Interviewer: What surface does this nanobody cover on its target, the KfrA N-terminal DNA-binding domain-containing protein from Burkholderiales?

Designer: A mostly helical patch, where hydrophobic side chains lie among charged and polar ones. All the structures and binding effects we discuss are computed, with none measured.

Interviewer: The target sequence is: MTNQYPEVLARLRTDISLTVERLHAGTSPSEIANGLLAQGLTTMEIVIVFREATGASIRDLKGFGQWWSERGVTDRDAFDSWAAKAFLQ

The starting nanobody, numbered sequentially along its chain, is: QVQLVESGGGLVQAGGSLRLSCAASGSIGNVLAMGWYRQAPGKQRELVATILKTGLLIYADSVKGRFTISRDNAKNTVYLQMNSLKPEDTAVYYCRHLGGSSGKYYDYWGQGTQVTVSS

Predicted complex (target, then binder):
Amino acid sequence: MTNQYPEVLARLRTDISLTVERLHAGTSPSEIANGLLAQGLTTMEIVIVFREATGASIRDLKGFGQWWSERGVTDRDAFDSWAAKAFLQ
Amino acid sequence: QVQLVESGGGLVQAGGSLRLSCAASGSIGNVLAMGWYRQAPGKQRELVATILKTGLLIYADSVKGRFTISRDNAKNTVYLQMNSLKPEDTAVYYCRHLGGSSGKYYDYWGQGTQVTVSS
């Protein structure tokens, strides 16, 4: 686990950079998350992308799974409301 | 309200170095990213380098290995060390400060500083 994180960040840098730009442009977190899933990222990779793009702690991101499934966001309004609190603390 | 002031631009020969500084002042809130963009005449503004709140460094492919971004959080200042400069690095360089609070994202830009690299 620990010796994989820098390699994961290197692989995800483009996704992280784009997510920063999209959040600041007003794209909803649910739309971004669903898009990353469609690109083939795992749930863990998507959480990492949001962690790096927002600076939110892993603890704050543990709520990610509340409105999330293998098929993506299960309730966009609920997910986005959670994300607004979690990402801008 | 955040004001960003760039400094350190100028005229330099190819192969030379410059160090840009960007000092932030005002009501500085939660800073998510600080970085540098550049715009050459007739071209779109492009990312050069960004340092994220987490410390992750992101560089454009064209500057990797030549430019280094760093920050001094105590001074609310971000730096861009530019080595091995090429004529194609000629542009106005803009500091960008990405922040957020109370569920809103804020995007501040500096006035720009000219970098001219002569052959």

Where do they meet?

Designer: The binder's CDR2 loop lies against target Leu9, Arg13, Ile16, Ser17 and Glu52. CDR3 covers target Leu23, His24 and Leu88, while binder Arg96 and framework Tyr37 meet target Glu21. Each variant is built on the best design so far, the incumbent, and compared with it.

Interviewer: Is mutating the binder's tyrosine 105 to isoleucine likely to strengthen binding?

Designer: No, it probably weakens it greatly. Tyr105, in CDR3, rests against target Leu23, His24 and Leu88, and with isoleucine no reliable complex emerges. A short, branched side chain may be unable to cover the same surface as the ring.

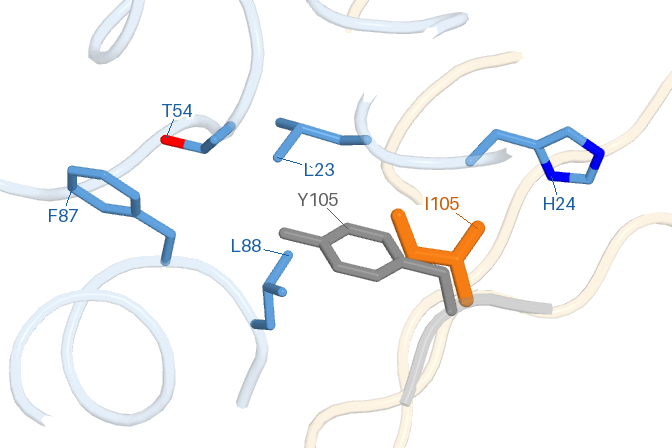
Tyrosine 105 to isoleucine near target Leu23, His24 and Leu88, with the old side chain gray, the new one orange and target residues blue. Throughout, dashed lines are the polar contacts of just the one model drawn; the description keeps to bonds found in a majority of the models.

Interviewer: In which direction does tyrosine 105 to leucine push binding?

Designer: Downward, in the prediction. Leucine keeps the tyrosine's partners, and binder Gly103 gains a backbone hydrogen bond with target Leu88, but binder Leu56 loses target Leu9 and Glu52. Both aliphatic replacements fall short, suggesting that this spot prefers a broad aromatic face.

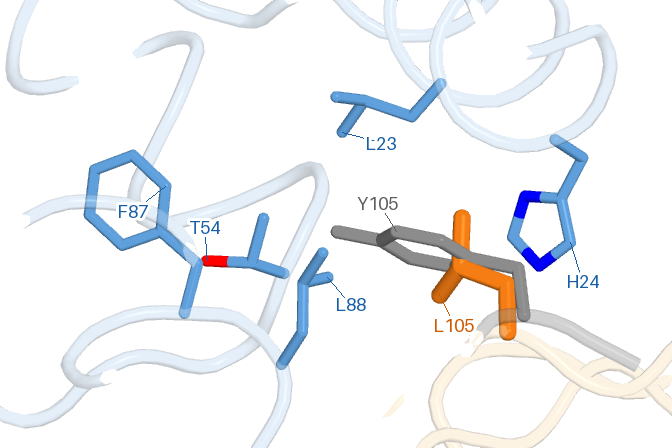
Tyrosine 105 to leucine, beside target Leu23, His24 and Leu88.

Interviewer: Does leucine 98 to threonine raise, lower or preserve binding?

Designer: It is predicted to lower it. This CDR3 position packs against target His24 with either residue, so the contacts alone don't explain the drop. Threonine is shorter and branches near the backbone, which may make the fit less snug.

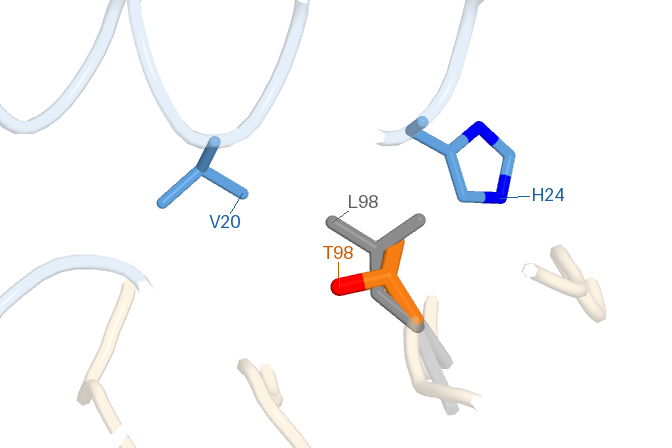
Leucine 98 to threonine, with target Val20 and His24.

Interviewer: What's the verdict on leucine 52 to serine?

Designer: Strongly unfavourable, with much weaker predicted binding. Leu52, in CDR2, leans on target Glu52, whose side chain offers a hydrocarbon stem as well as a charge. The serine variant has no dependable placement, perhaps because so small a residue leaves a gap.

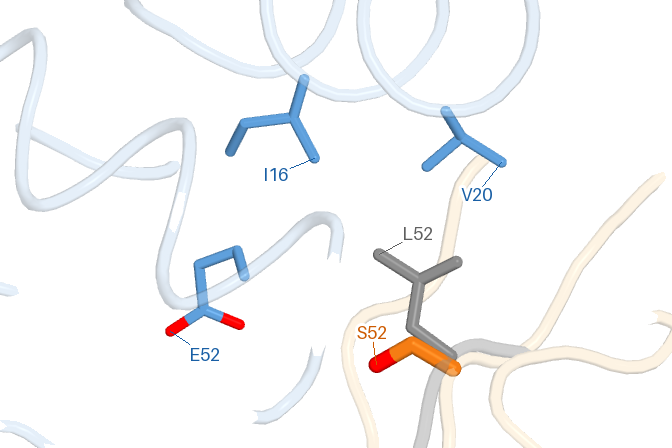
Leucine 52 to serine, laid onto the incumbent's pose near target Ile16, Val20 and Glu52.

Interviewer: Is arginine 96 to asparagine likely to improve binding?

Designer: No, it probably weakens it. Arg96, in CDR3, forms a salt bridge with target Glu21. The shorter, neutral asparagine cannot, and the binder settles in a different pose where Asn96 hydrogen-bonds to target Arg13. The charge pair may help set the binder's orientation.

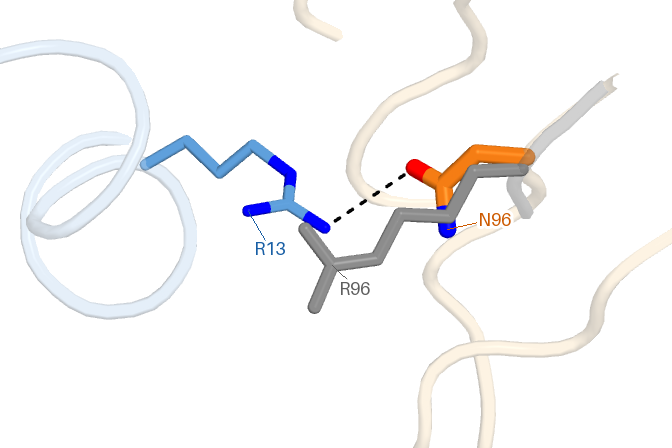
Arginine 96 to asparagine near target Arg13, with the old binder laid onto the new pose.

Interviewer: Which way does arginine 96 to tyrosine move binding?

Designer: Sharply downward, as modelled, and the binder's position becomes uncertain. Tyrosine has length and can donate a hydrogen bond, but like asparagine it offers target Glu21 no positive charge. I infer that the charge matters here.

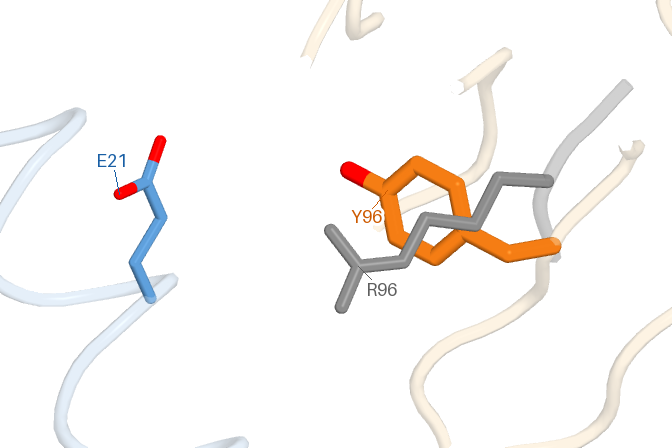
Arginine 96 to tyrosine, beside target Glu21.

Interviewer: Does glycine 100 to serine raise binding, lower it or preserve it?

Designer: It is expected to preserve it. This CDR3 position only grazes target Leu88 before and after, so serine seems to add little. Binder Leu56 loses its contact with target Glu52 at no apparent cost. The incumbent stays.

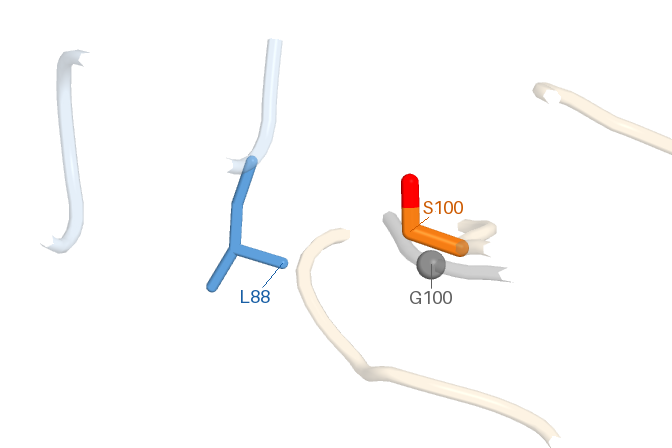
Glycine 100 to serine, near target Leu88.

Interviewer: Your verdict on leucine 56 to glycine?

Designer: Very unfavourable in the prediction. Leu56, in CDR2, nestles against target Leu9, Ile16 and Glu52, and with glycine no convincing complex forms. Removing the side chain presumably uncovers that hydrophobic patch and may loosen the loop too.

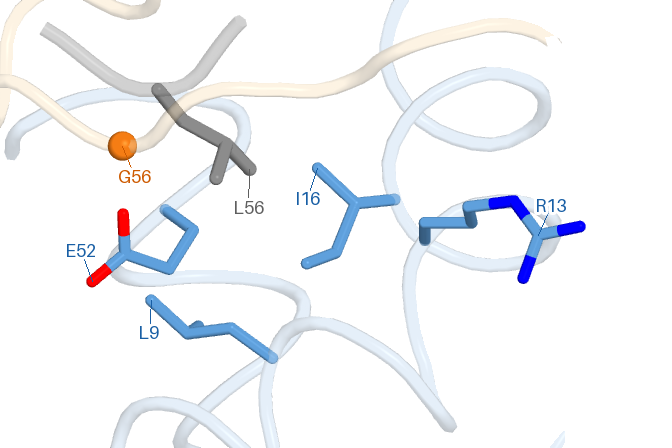
Leucine 56 to glycine, among target Leu9, Arg13, Ile16 and Glu52.

Interviewer: Are leucine 32 to glutamate and leucine 57 to tyrosine, together, likely to strengthen binding?

Designer: No, they probably weaken it severely. Leu32, in CDR1, brushes target His24, Thr54 and Leu88, while the backbone of Leu57, in CDR2, hydrogen-bonds to target Arg13. The variant cannot be placed reliably. A charge beside Leu88 could be costly, or tyrosine could disturb CDR2, but the effects can't be separated.

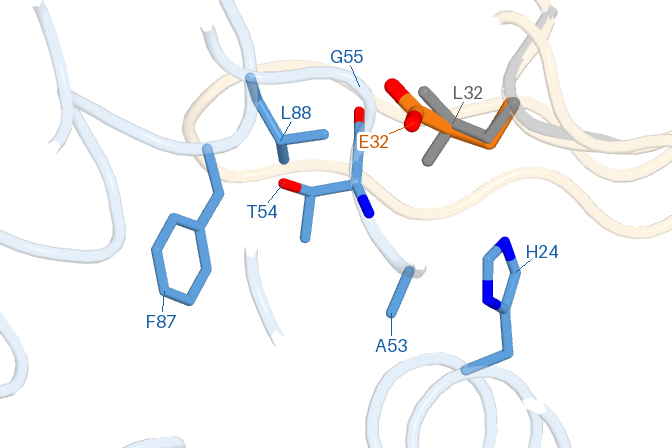
Leucine 32 to glutamate, laid onto the incumbent's pose near target His24, Thr54 and Leu88.

Interviewer: Where does leucine 98 to tyrosine send binding?

Designer: Far downward, by the prediction. Leucine fits against target His24, whereas the tyrosine variant finds no trustworthy arrangement. The ring may be too bulky for the space, just as threonine may be too short.

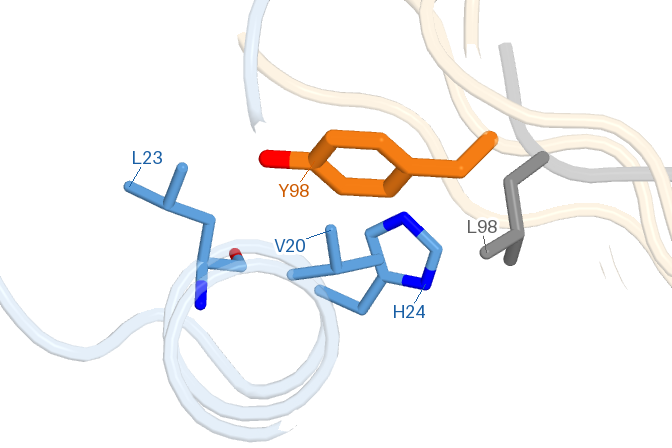
Leucine 98 to tyrosine, with target Val20, Leu23 and His24.

Interviewer: Would leucine 52 to histidine raise, lower or preserve binding?

Designer: It should lower it greatly, going by the model. Histidine might in principle hydrogen-bond to target Glu52, where leucine packs, but no clear binding mode appears. Taken with serine, this suggests the position needs nonpolar bulk despite its acidic neighbour.

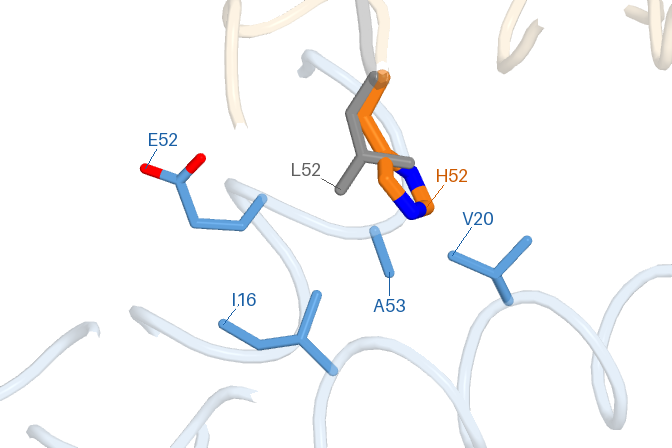
Leucine 52 to histidine, laid onto the incumbent's pose near target Ile16, Val20 and Glu52.

Interviewer: What's the verdict on lysine 53 to glutamate with leucine 56 to alanine?

Designer: Unfavourable, with far weaker expected binding and no settled pose. In CDR2, Lys53 only skims target Thr54 and Gly55, while Leu56 covers target Leu9 and Ile16. Shrinking Leu56 could be enough, given the glycine result, but the charge reversal may contribute.

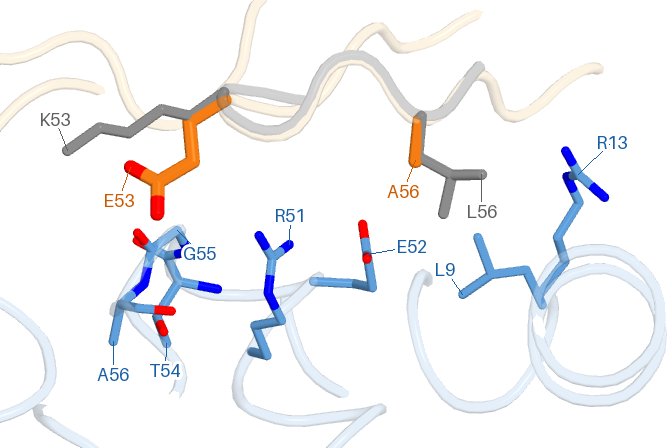
Lysine 53 to glutamate and leucine 56 to alanine, laid onto the incumbent's pose near target Leu9, Glu52, Thr54 and Gly55.

Interviewer: Is leucine 32 to isoleucine likely to strengthen binding?

Designer: Yes, likely. Leucine makes only glancing contact with target His24, Thr54 and Leu88, whereas isoleucine packs properly against that threonine. Moving the branch nearer the backbone seems to put nonpolar bulk where CDR1 can use it. Binder Leu56 loses target Glu52, yet this variant becomes the incumbent.

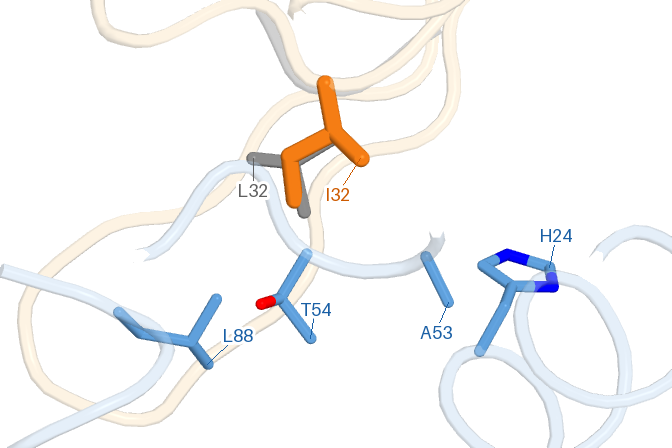
Leucine 32 to isoleucine, beside target His24, Thr54 and Leu88.

Interviewer: In which direction does aspartate 107 to serine push binding?

Designer: Upward, as computed. Asp107, in CDR3, both hydrogen-bonds to target His24 and packs against it, and serine keeps only the packing. Losing a bond doesn't explain a gain, though holding a carboxylate partly away from water may cost more than the bond repays. Ser107 joins Ile32 in the incumbent.

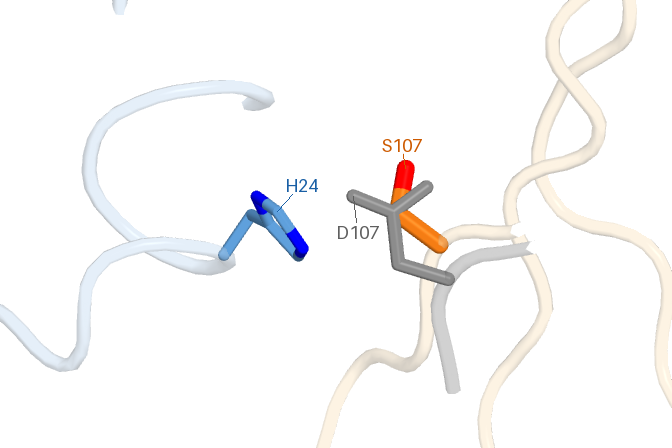
Aspartate 107 to serine, next to target His24.

Interviewer: Do glycine 100 to threonine and tyrosine 106 to glutamate together raise, lower or preserve binding?

Designer: They are predicted to raise it. In CDR3, Thr100 packs against target Leu88, which glycine merely grazes, while position 106 stays at the fringe of target His24. Binder Ile32 now also packs against His24, and the backbone of binder Gly99 hydrogen-bonds to it. Threonine's methyl group may supply what serine lacks, but neither mutation is tested alone, so both share the credit and both carry forward.

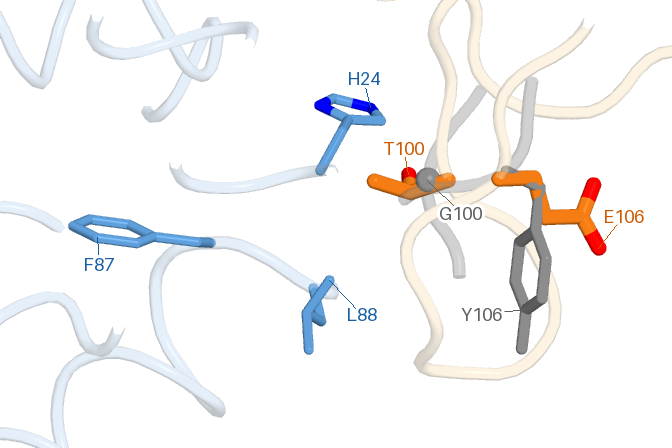
Glycine 100 to threonine and tyrosine 106 to glutamate, with target His24, Phe87 and Leu88.

Interviewer: And the verdict on glycine 103 to proline?

Designer: Unfavourable, with weaker modelled binding. Either residue makes only faint contact with target Leu88, so the contacts give no reason. Proline restricts the backbone, and CDR3 may need a bend that glycine allows. The incumbent keeps Gly103.

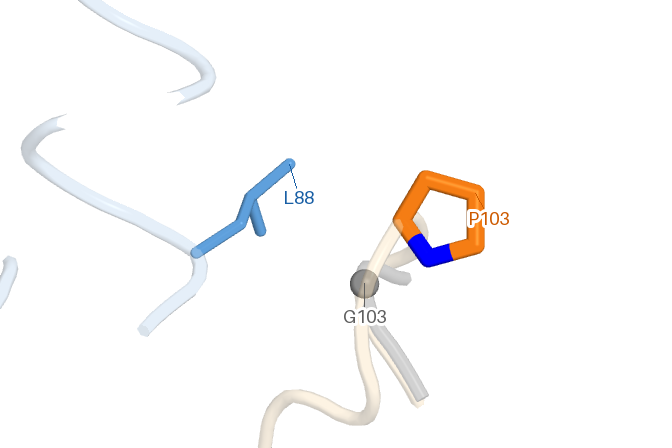
Glycine 103 to proline, near target Leu88.

Interviewer: Is leucine 98 to glutamine likely to strengthen binding?

Designer: No, it's probably neutral. In the incumbent, Leu98 packs against target Val20 and His24. Glutamine keeps His24 and trades Val20 for a hydrogen bond to target Glu21, apparently an even exchange. Alongside threonine and tyrosine, this suggests that size and shape matter more here than being hydrophobic. Leucine stays.

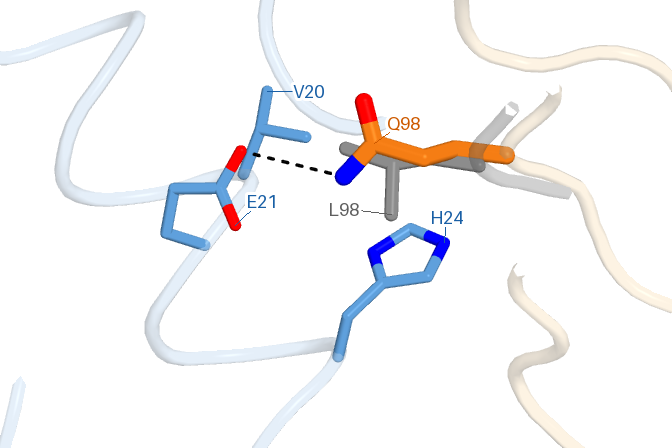
Leucine 98 to glutamine, with target Val20, Glu21 and His24.

Interviewer: Which design comes out best overall?

Designer: The one combining leucine 32 to isoleucine, aspartate 107 to serine, glycine 100 to threonine and tyrosine 106 to glutamate. It is predicted to bind far better than the starting nanobody, with a confidently modelled interface.

Its sequence is: QVQLVESGGGLVQAGGSLRLSCAASGSIGNVIAMGWYRQAPGKQRELVATILKTGLLIYADSVKGRFTISRDNAKNTVYLQMNSLKPEDTAVYYCRHLGTSSGKYESYWGQGTQVTVSS

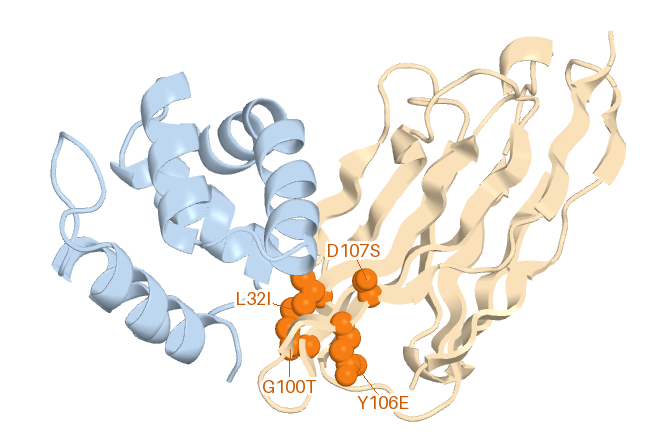
The whole final complex, with the target pale blue, the binder pale orange and side chains that differ from the start as orange spheres.

Interviewer: So what does this target want from a binder?

Designer: The predictions favor leucines at binder positions 52 and 56, the first against target Glu52 and the second over target Leu9 and Ile16. They favor arginine at 96 to pair with target Glu21, and tyrosine at 105 across target Leu23, His24 and Leu88. Binder Tyr37, Thr54 and Ile58 also make contacts, but no variant tests them.

Around target His24, Thr54 and Leu88, the predictions favor close packing by modest side chains on the binder: isoleucine at 32, leucine or glutamine at 98, serine at 107, and threonine at 100 together with glutamate at 106. They argue against stripping the side chain from 56, putting serine or histidine at 52, removing the charge at 96, replacing the ring at 105 with an aliphatic group, placing threonine or a bulky ring at 98, and stiffening 103 with proline.